# Editing an antibody against a shrimp fibrinogen-related protein

The starting design is an antibody Fv whose heavy and light chains sit mainly on loops of fibrinogen-related protein 1 isoform 4 from Penaeus vannamei. All structures here are computed, and so is every verdict on whether an edit helps, harms or preserves binding.

Target: MRPRRRVSARRTSGSGSGGWTTFLKRQQQSVQEDFARQWEEYRDGFGDVNSEHWLGLENLHKMTAAEPMVLRLEVKAFDGASRWAEWGTFSVADSETQYKLTVGDYSANSTLGDPLTFSRNISGMAFSTLDRDNDKLSLDCVEYYSSGGGWWYASCSDIKPTAPLTSSGRLNTLMTMWWTTSYPQWTSLKEVKFMFRPKERSEFCML

Starting design: VH: QVQLQQSGPELVRPGVSVKISCKGSGYTFSKHAMHWVKQSHAESLEWIGVIIIIFDEINYNQKFKDKATMTVDISSSTAYLELARLTSEDSAIYYCARAYGKKLFAAYWGQGTLVTVSS VL: DIVMTQTPKFLLVSAGDKVTITCKASQSVSSFITWYQQKPGQSPKLLIYYAQYRATGVPDRFTGSGYGTDFTFTISTVQAEDLAVYFCQQSRNYPYTFGGGTKVEIK

Predicted structure:
Amino acid sequence: MRPRRRVSARRTSGSGSGGWTTFLKRQQQSVQEDFARQWEEYRDGFGDVNSEHWLGLENLHKMTAAEPMVLRLEVKAFDGASRWAEWGTFSVADSETQYKLTVGDYSANSTLGDPLTFSRNISGMAFSTLDRDNDKLSLDCVEYYSSGGGWWYASCSDIKPTAPLTSSGRLNTLMTMWWTTSYPQWTSLKEVKFMFRPKERSEFCML
Amino acid sequence: QVQLQQSGPELVRPGVSVKISCKGSGYTFSKHAMHWVKQSHAESLEWIGVIIIIFDEINYNQKFKDKATMTVDISSSTAYLELARLTSEDSAIYYCARAYGKKLFAAYWGQGTLVTVSS
Amino acid sequence: DIVMTQTPKFLLVSAGDKVTITCKASQSVSSFITWYQQKPGQSPKLLIYYAQYRATGVPDRFTGSGYGTDFTFTISTVQAEDLAVYFCQQSRNYPYTFGGGTKVEIK
């Protein structure tokens, strides 16, 4: 099960300023993609790039190793509200590290609080799937917390973006906001998109 | 090395309660979920529920919510199943079963406890 | 509740035959299927988990496959010691329901 388009050859949409590449997309559709996949499928990618999909850990590694990348998370709540967060550092290490995540430099301009590094920090974690447990909890985060969805779990995480998607704003929270005044914990989301693009060098680094 | 030793057979009258024990040894008791399963006959297994001991989380099959109470005593490494207001339909073999490692599905089973409810 | 429909209910086979048992779930359980063997007078024993992985010490003749709703358990060359009742169980959603069992007898 491989994406129909080779991401390494071109950005999937080429849309928007900066040519974002999507590595995880969750949306309402007639037949939801099943994210309770095993290691090989998470390594290689699954789904359709024009619908719900996972790009693949090997593709993430190759692209983020080739040049510095920034990370963007976009979410849409069931009330129609859209929020985003960005991180200035994003990379996925090779298969020998079990695709260890590096993420940092959360942007204070974000309209979402940082669900990756602030409370339950997952930077530095190896990827976990049903058949490969690399988390820090005495129970399997993928099975217990994510209902089979793979992710870079620690003990476990503030979000579970590969858990089953709900058709309403209840149950199986895809996104947890740490900020009690902004979003209640366990808020279910309608749409989720994780994207990355090359870091632009000209704004900071010419000293 | 993992052992689950269940209490002995019970012969009881209708209307009373029975409490079955399941003592775990050869592992850290609190680190693994414990299931209870009813076997009415050779081809009938029914899941009663699971206790996720480390989180003190109990999930019952709704069919058994008014019949069964699952508890644990971590200090004695013992799980308990209490069956209330017994009828002849409760006559069965009852198993405790420990989860496979950090997973939730059952892997290591006790020897079973026969409960016979005489009329 | 997810209903697990297990077929056949009974198989009478000769040693060396291939045994095939199927379980069908009333809704997708992804790969959250275990297969158990229960020999006469014994407790169930885990053979297969996550649809395809053999538990430690389980012989290679026991295999499992499937994803979603349709699952297959196979004994490639049945032996006399394989006389048992075999059960599937889903662990995707509570309650963790079992199939109705398949009794395998050896001629």
């Amino acid at each position: 099960m491989r994406p129909r388009r080779r991401v390494s050859a071109r950005r999937t949409s080429g849309s928007g300023s900066g040519g974002w590449t999507t590595f995880l997309k969750r949306q309402q559709q007639s037949v939801q993609e099943d994210f309770a996949r095993q290691w090989e499928e998470y390594r290689d990618g699954f789904g359709d790039v024009n619908s719900e999909h996972w790009l693949g850990l090997e593709n993430l590694h190759k692209m983020t190793a080739a040049e510095p990348m920034v990370l963007r998370l976009e979410v849409k709540a069931f009330d129609g509200a859209s929020r985003w967060a960005e991180w200035g550092t994003f990379s996925v290490a090779d298969s020998e590290t079990q695709y260890k995540l590096t993420v940092g430099d959360y942007s204070a301009n974000s309209t979402l609080g940082d669900p990756l590094t602030f409370s339950r920090n997952i930077s530095g974690m190896a990827f976990s799937t049903l058949d490969r447990d690399n988390d820090k909890l005495s129970l399997d985060c993928v099975e217990y917390y994510s209902s089979g969805g793979g992710w870079w779990y620690a003990s476990c995480s503030d979000i579970k973006p590969t858990a089953p998607l709900t058709s309403s704003g209840r149950l199986n929270t895809l996104m947890t906001m740490w900020w009690t005044t902004s979003y209640p914990q366990w808020t279910s989301l309608k749409e989720v998109k994780f994207m990355f693009r090359p870091k632009e060098r000209s704004e900071f680094c010419m000293l | 090395q993992v052992q689950l030793q269940q209490s002995g057979p019970e012969l009881v009258r209708p209307g009373v309660s029975v409490k079955i024990s399941c003592k775990g040894s050869g592992y850290t008791f609190s680190k693994h979920a414990m299931h209870w399963v009813k076997q009415s006959h050779a081809e009938s297994l029914e899941w009663i529920g699971v206790i996720i001991i480390i989180f003190d989380e109990i999930n019952y099959n709704q069919k058994f919510k008014d019949k069964a109470t699952m508890t644990v005593d971590i200090s004695s490494s013992t799980a308990y199943l209490e069956l209330a207001r017994l009828t002849s339909e409760d006559s069965a073999i009852y198993y405790c079963a420990r989860a496979y490692g950090k997973k939730l599905f059952a892997a290591y089973w006790g020897q079973g406890t026969l409960v016979t409810v005489s009329s | 509740d997810i209903v697990m429909t297990q077929t056949p209910k009974f198989l009478l086979v000769s040693a060396g035959d291939k045994v095939t048992i199927t379980c069908k779930a009333s809704q997708s359980v992804s790969s959250f299927i275990t297969w158990y063997q229960q020999k006469p007078g014994q407790s169930p024993k885990l053979l297969i988990y996550y649809a395809q992985y053999r538990a430690t010490g389980v012989p290679d003749r026991f295999t499992g496959s499937g994803y979603g709703t349709d699952f297959t358990f196979t004994i490639s060359t049945v032996q006399a010691e394989d006389l048992a009742v075999y059960f599937c169980q889903q662990s995707r959603n509570y309650p963790y329901t079992f199939g109705g069992g398949t009794k395998v007898e050896i001629k």

Numbering runs sequentially along each chain shown. In CDR-H3, heavy K102 forms salt bridges with target D133 and D135, and heavy K103 with target D140. CDR-H2 covers target L137, L139 and Y144, while the light chain reaches target D34, Q38, L130 and D131. This design is the current lead as the trials begin.

## Trial 1: heavy E57L and F105H, light S30N

Q: Heavy E57 hydrogen-bonds to target Y144, heavy F105 grazes target E143, and light S30 hydrogen-bonds to target D34. What follows from heavy E to L at position 57, heavy F to H at 105, and light S to N at 30?

A: The variant is far inferior by the score, and no reliable pose emerges. Leucine cannot keep the glutamate's hydrogen bond, but no edit can be singled out.

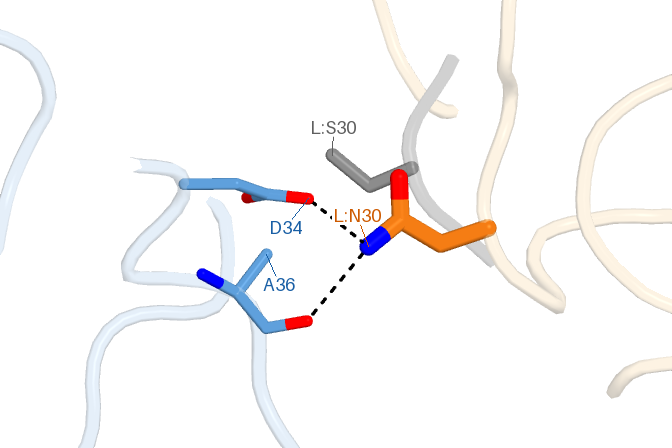
Light S30N near target D34 and A36, with the old side chain gray, the new one orange and target residues blue. In every panel, a dashed line is a polar contact in that particular model; the text goes by what most predictions agree on, which may be fewer bonds.

## Trial 2: heavy F105L

Q: Heavy F105, in CDR-H3, only brushes target E143. What does F to L at position 105 do alone?

A: It is predicted to weaken binding greatly. The antibody's placement becomes uncertain, which so faint a contact does not explain.

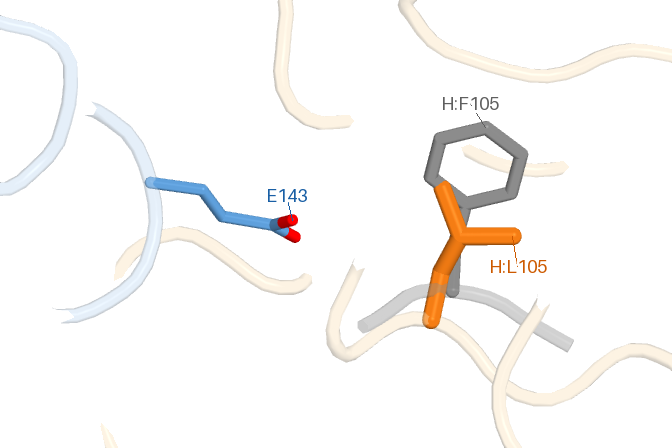
Heavy F105L beside target E143.

## Trial 3: heavy K103V

Q: Heavy K103 pairs with target D140 and hydrogen-bonds to the backbone of target L130. How does K to V at position 103 fare?

A: The complex is predicted to be strongly destabilized, with no dependable pose. Short, uncharged valine can supply neither interaction, which probably accounts for the loss.

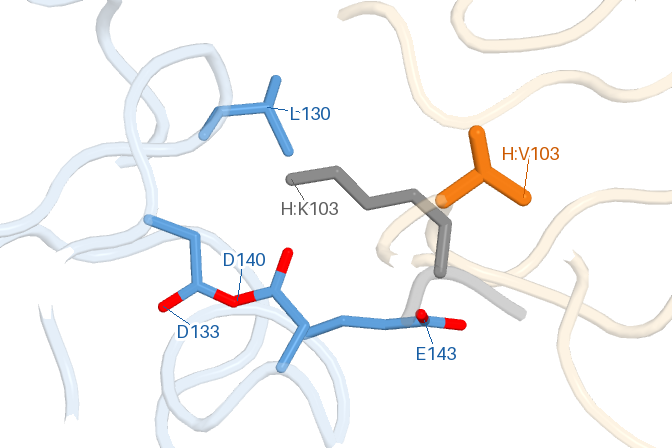
Heavy K103V with target L130, D133, D140 and E143.

## Trial 4: heavy I54P

Q: Heavy I54, in CDR-H2, rests against target L139. What comes of I to P at position 54?

A: The variant is predicted to bind more weakly. Proline still meets L139, so the contacts offer no explanation; its rigid ring may suit the loop poorly.

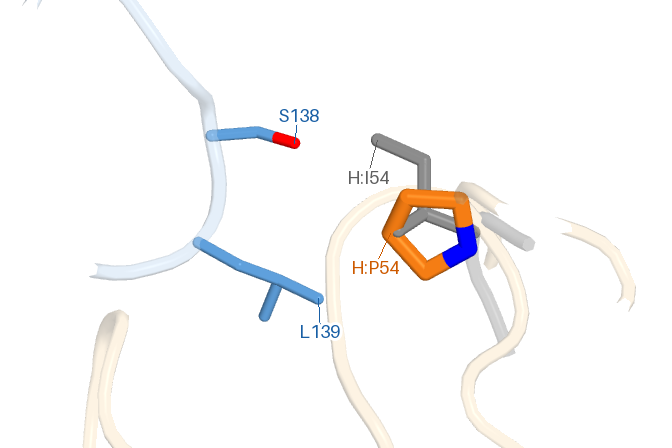
Heavy I54P near target S138 and L139.

## Trial 5: light Y50L

Q: Light Y50, in CDR-L2, lies against target L130 and hydrogen-bonds to target E143. What is the effect of Y to L at position 50?

A: It is predicted to strengthen binding, and the variant becomes the current lead. Leucine packs against target L130 and D131 and makes a backbone hydrogen bond with target Q38. Heavy K103 gains a salt bridge to E143, and heavy L104 replaces heavy I54 against target L139. Removing the tyrosine may free E143 for a charged partner.

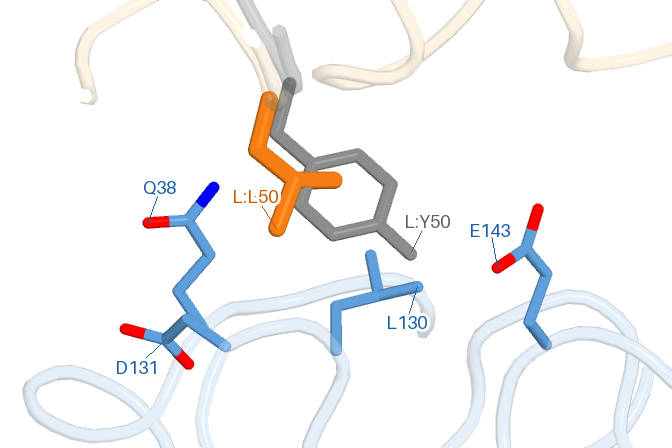
Light Y50L among target Q38, L130, D131 and E143.

## Trial 6: heavy I54L

Q: Heavy I54 now just skims target S138. What happens with I to L at position 54?

A: The variant is superior by the score and takes over as the current lead. Leucine settles against S138. Branching farther from the backbone, it may fit this spot better than isoleucine, without proline's constraint.

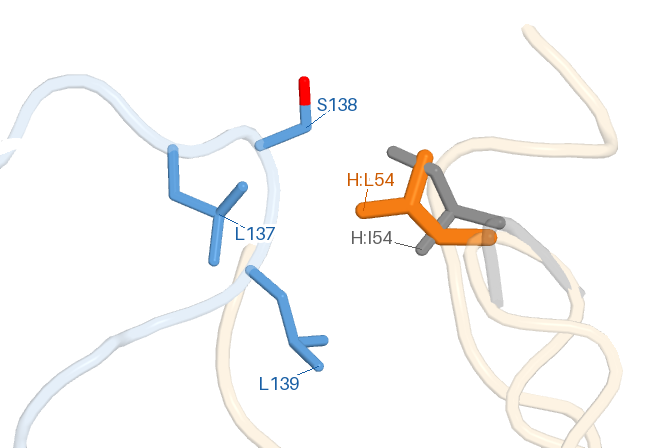
Heavy I54L with target L137, S138 and L139.

## Trial 7: heavy L104N, light L50N

Q: Heavy L104 packs against target E143 and makes a backbone hydrogen bond to it, while light L50 contacts target Q38, L130 and D131. What about L to N at both heavy position 104 and light position 50?

A: Much weaker binding is predicted. Heavy N104 keeps its E143 contacts and adds a hydrogen bond to target Y144, but heavy E57 loses its own bond to that tyrosine, and light N50 hardly reaches the target. Lost nonpolar packing may outweigh the new bonding, though either edit could be responsible.

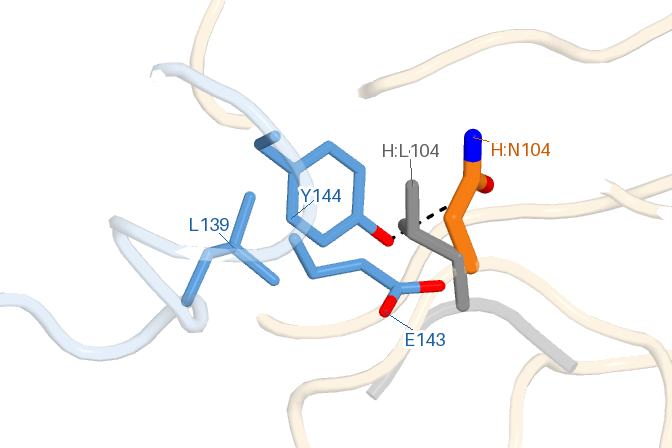
Heavy L104N with target L139, E143 and Y144.

## Trial 8: heavy I52Y, light Y53N

Q: Heavy I52 leans on target Y144, and light Y53 packs against and hydrogen-bonds to target D131. Where do heavy I to Y at position 52 and light Y to N at 53 take the design?

A: Together they are predicted to destabilize the complex severely, and no trustworthy pose results. Tyrosine might crowd Y144, or asparagine might fall short of D131.

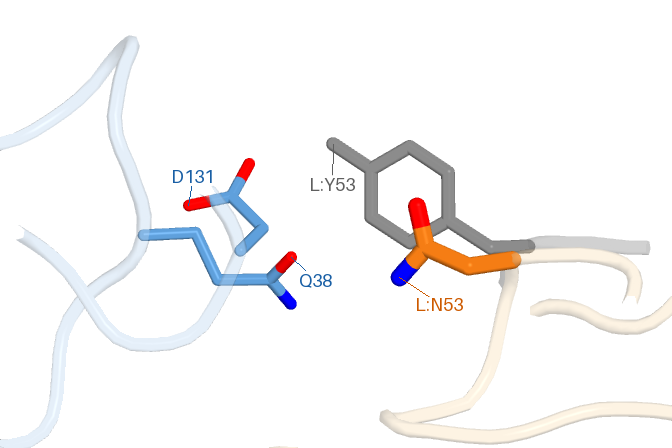
Light Y53N near target Q38 and D131.

## Trial 9: light S28T, S30P and R92K

Q: In CDR-L1, light S28 grazes target D34 and light S30 hydrogen-bonds to it; in CDR-L3, light R92 bonds to the backbone of target S147. How do S to T at position 28, S to P at 30 and R to K at 92 perform?

A: By the score, the result is far inferior. Light T28 and K92 make no lasting contact, and light P30 rests on target A36. Light Y67 gains a bond to A36's backbone, but heavy K103 loses its salt bridge to target E143. The missing polar contacts plausibly share the blame.

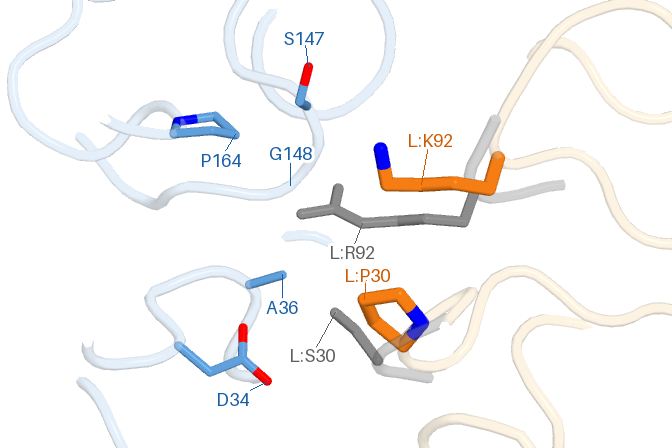
Light R92K and S30P with target D34, A36, S147, G148 and P164.

## Trial 10: heavy K102R and F105W

Q: Heavy K102 pairs with target D133 and D135 and bonds to the backbone of target L137 and D140, whereas heavy F105 scarcely meets target E143. What results from K to R at position 102 with F to W at 105?

A: Binding is predicted to weaken sharply, and the pose is unresolved. Arginine keeps the charge but may not fit the lysine's site; the bulkier tryptophan could also be the cause.

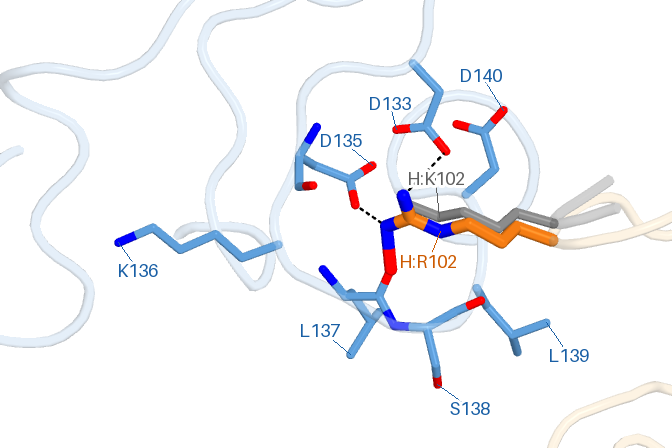
Heavy K102R beside target D133, D135, K136, L137, S138, L139 and D140.

## Trial 11: light S30H

Q: Light S30 hydrogen-bonds to target D34. What does S to H at position 30 bring?

A: This variant is inferior by the score. Histidine keeps the bond and touches target A36, whose backbone now bonds to light Y67. However, heavy K103 loses its bridge to target E143, and light L50 its bond to target Q38. The larger side chain may shift the whole antibody.

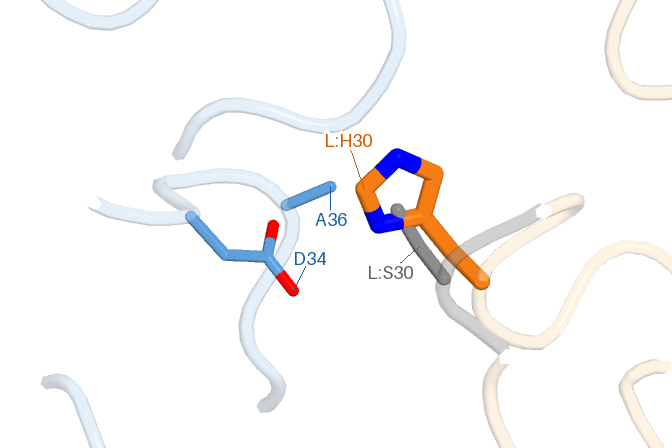
Light S30H near target D34 and A36.

## Trial 12: heavy A99G, light F32I and Y53H

Q: Heavy A99 has no stable target contact, light F32 packs against target L130, and light Y53 hydrogen-bonds to target D131. What is the verdict on heavy A to G at position 99, light F to I at 32, and light Y to H at 53?

A: The variant is predicted to bind more tightly and is the new current lead. Heavy G99 stays off the target, light I32 keeps L130, and light H53 lies against D131 while bonding to target Q38. Heavy K31 and L54 gain packing on target S138 and L139, respectively. Smaller side chains may allow closer seating, but the credit cannot be divided.

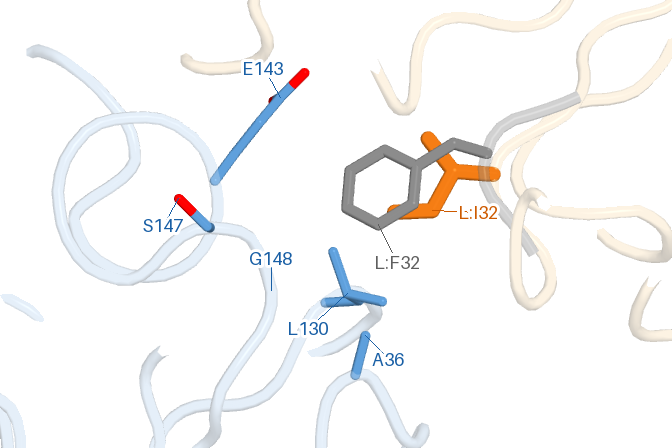
Light F32I with target A36, L130, E143, S147 and G148.

## Trial 13: heavy A33V, light Q52N

Q: Heavy A33, in CDR-H1, lightly touches target L139, as light Q52 does target Q38. How do heavy A to V at position 33 and light Q to N at 52 turn out?

A: They are predicted to stabilize the complex, and both carry forward into the current lead. Each new residue remains marginal. Framework residue light Y67 gains packing and a hydrogen bond with target R37, while heavy L54 leaves L139, so the benefit may be indirect.

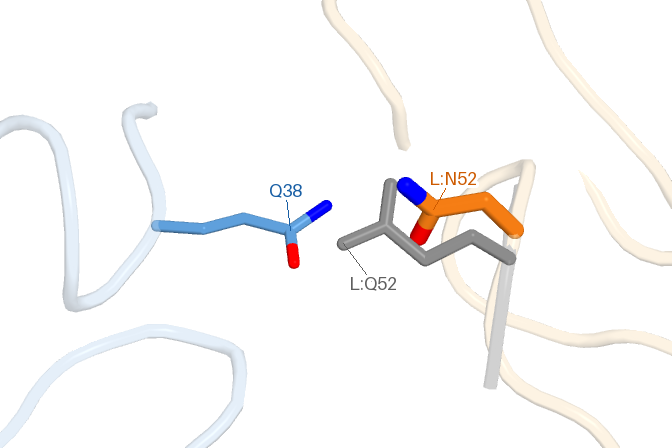
Light Q52N beside target Q38.

## Trial 14: heavy F105L

Q: Heavy F105 still only brushes target E143. What does F to L at position 105 do in this background?

A: Predicted binding is essentially unchanged, so the current lead stays. Leucine also just grazes E143. The same edit scored very poorly in trial 2, suggesting that the intervening edits make the pose more tolerant.

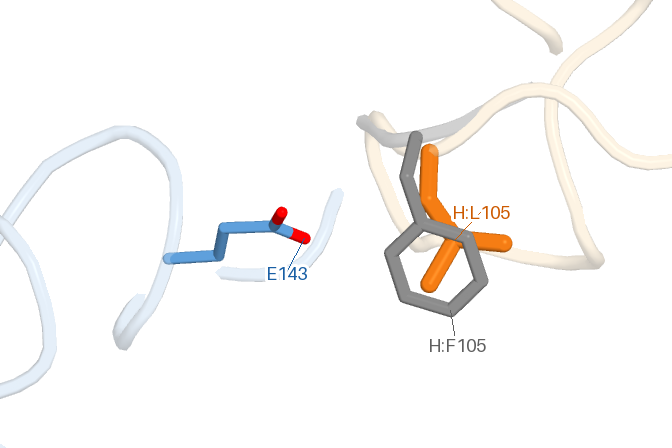
Heavy F105L next to target E143.

## What this target wants

The best design comes from trial 13. It has a confidently modelled interface and is far superior to the start by the score.

Final design: VH: QVQLQQSGPELVRPGVSVKISCKGSGYTFSKHVMHWVKQSHAESLEWIGVIIILFDEINYNQKFKDKATMTVDISSSTAYLELARLTSEDSAIYYCARGYGKKLFAAYWGQGTLVTVSS VL: DIVMTQTPKFLLVSAGDKVTITCKASQSVSSIITWYQQKPGQSPKLLIYLANHRATGVPDRFTGSGYGTDFTFTISTVQAEDLAVYFCQQSRNYPYTFGGGTKVEIK

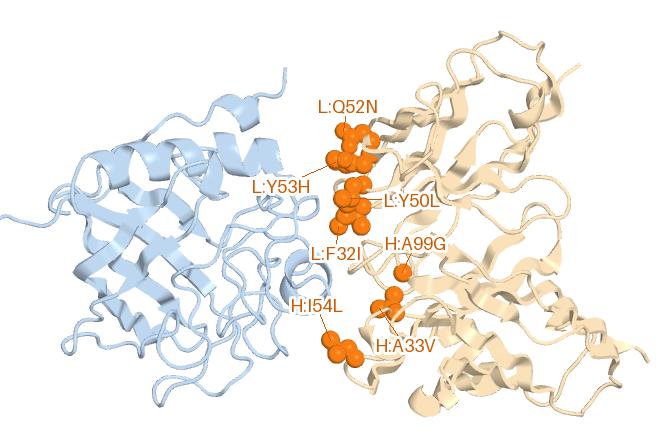
The whole final complex, with the target pale blue, the binder pale orange and side chains that differ from the start as orange spheres.

The predictions favor lysines at heavy 102 and 103, facing target D133, D135, D140 and E143. Beside them, nonpolar heavy I52, L54, F55 and L104 cover target L137, L139 and Y144, and heavy E57 bonds to Y144.

On the light chain, they favor aliphatic L50 against target L130, joined by I32, and small S30 at target D34. H53, Y67 and R92 supply hydrogen bonds to target Q38, D34, R37 and S147.

They disfavor valine at heavy 103, proline at heavy 54 and histidine at light 30. Asparagines at heavy 104 and light 50, and arginine at heavy 102, also warrant caution, though these scored poorly only in combinations. At heavy 105, phenylalanine is the safer choice, since tolerance of leucine depends on the rest of the design.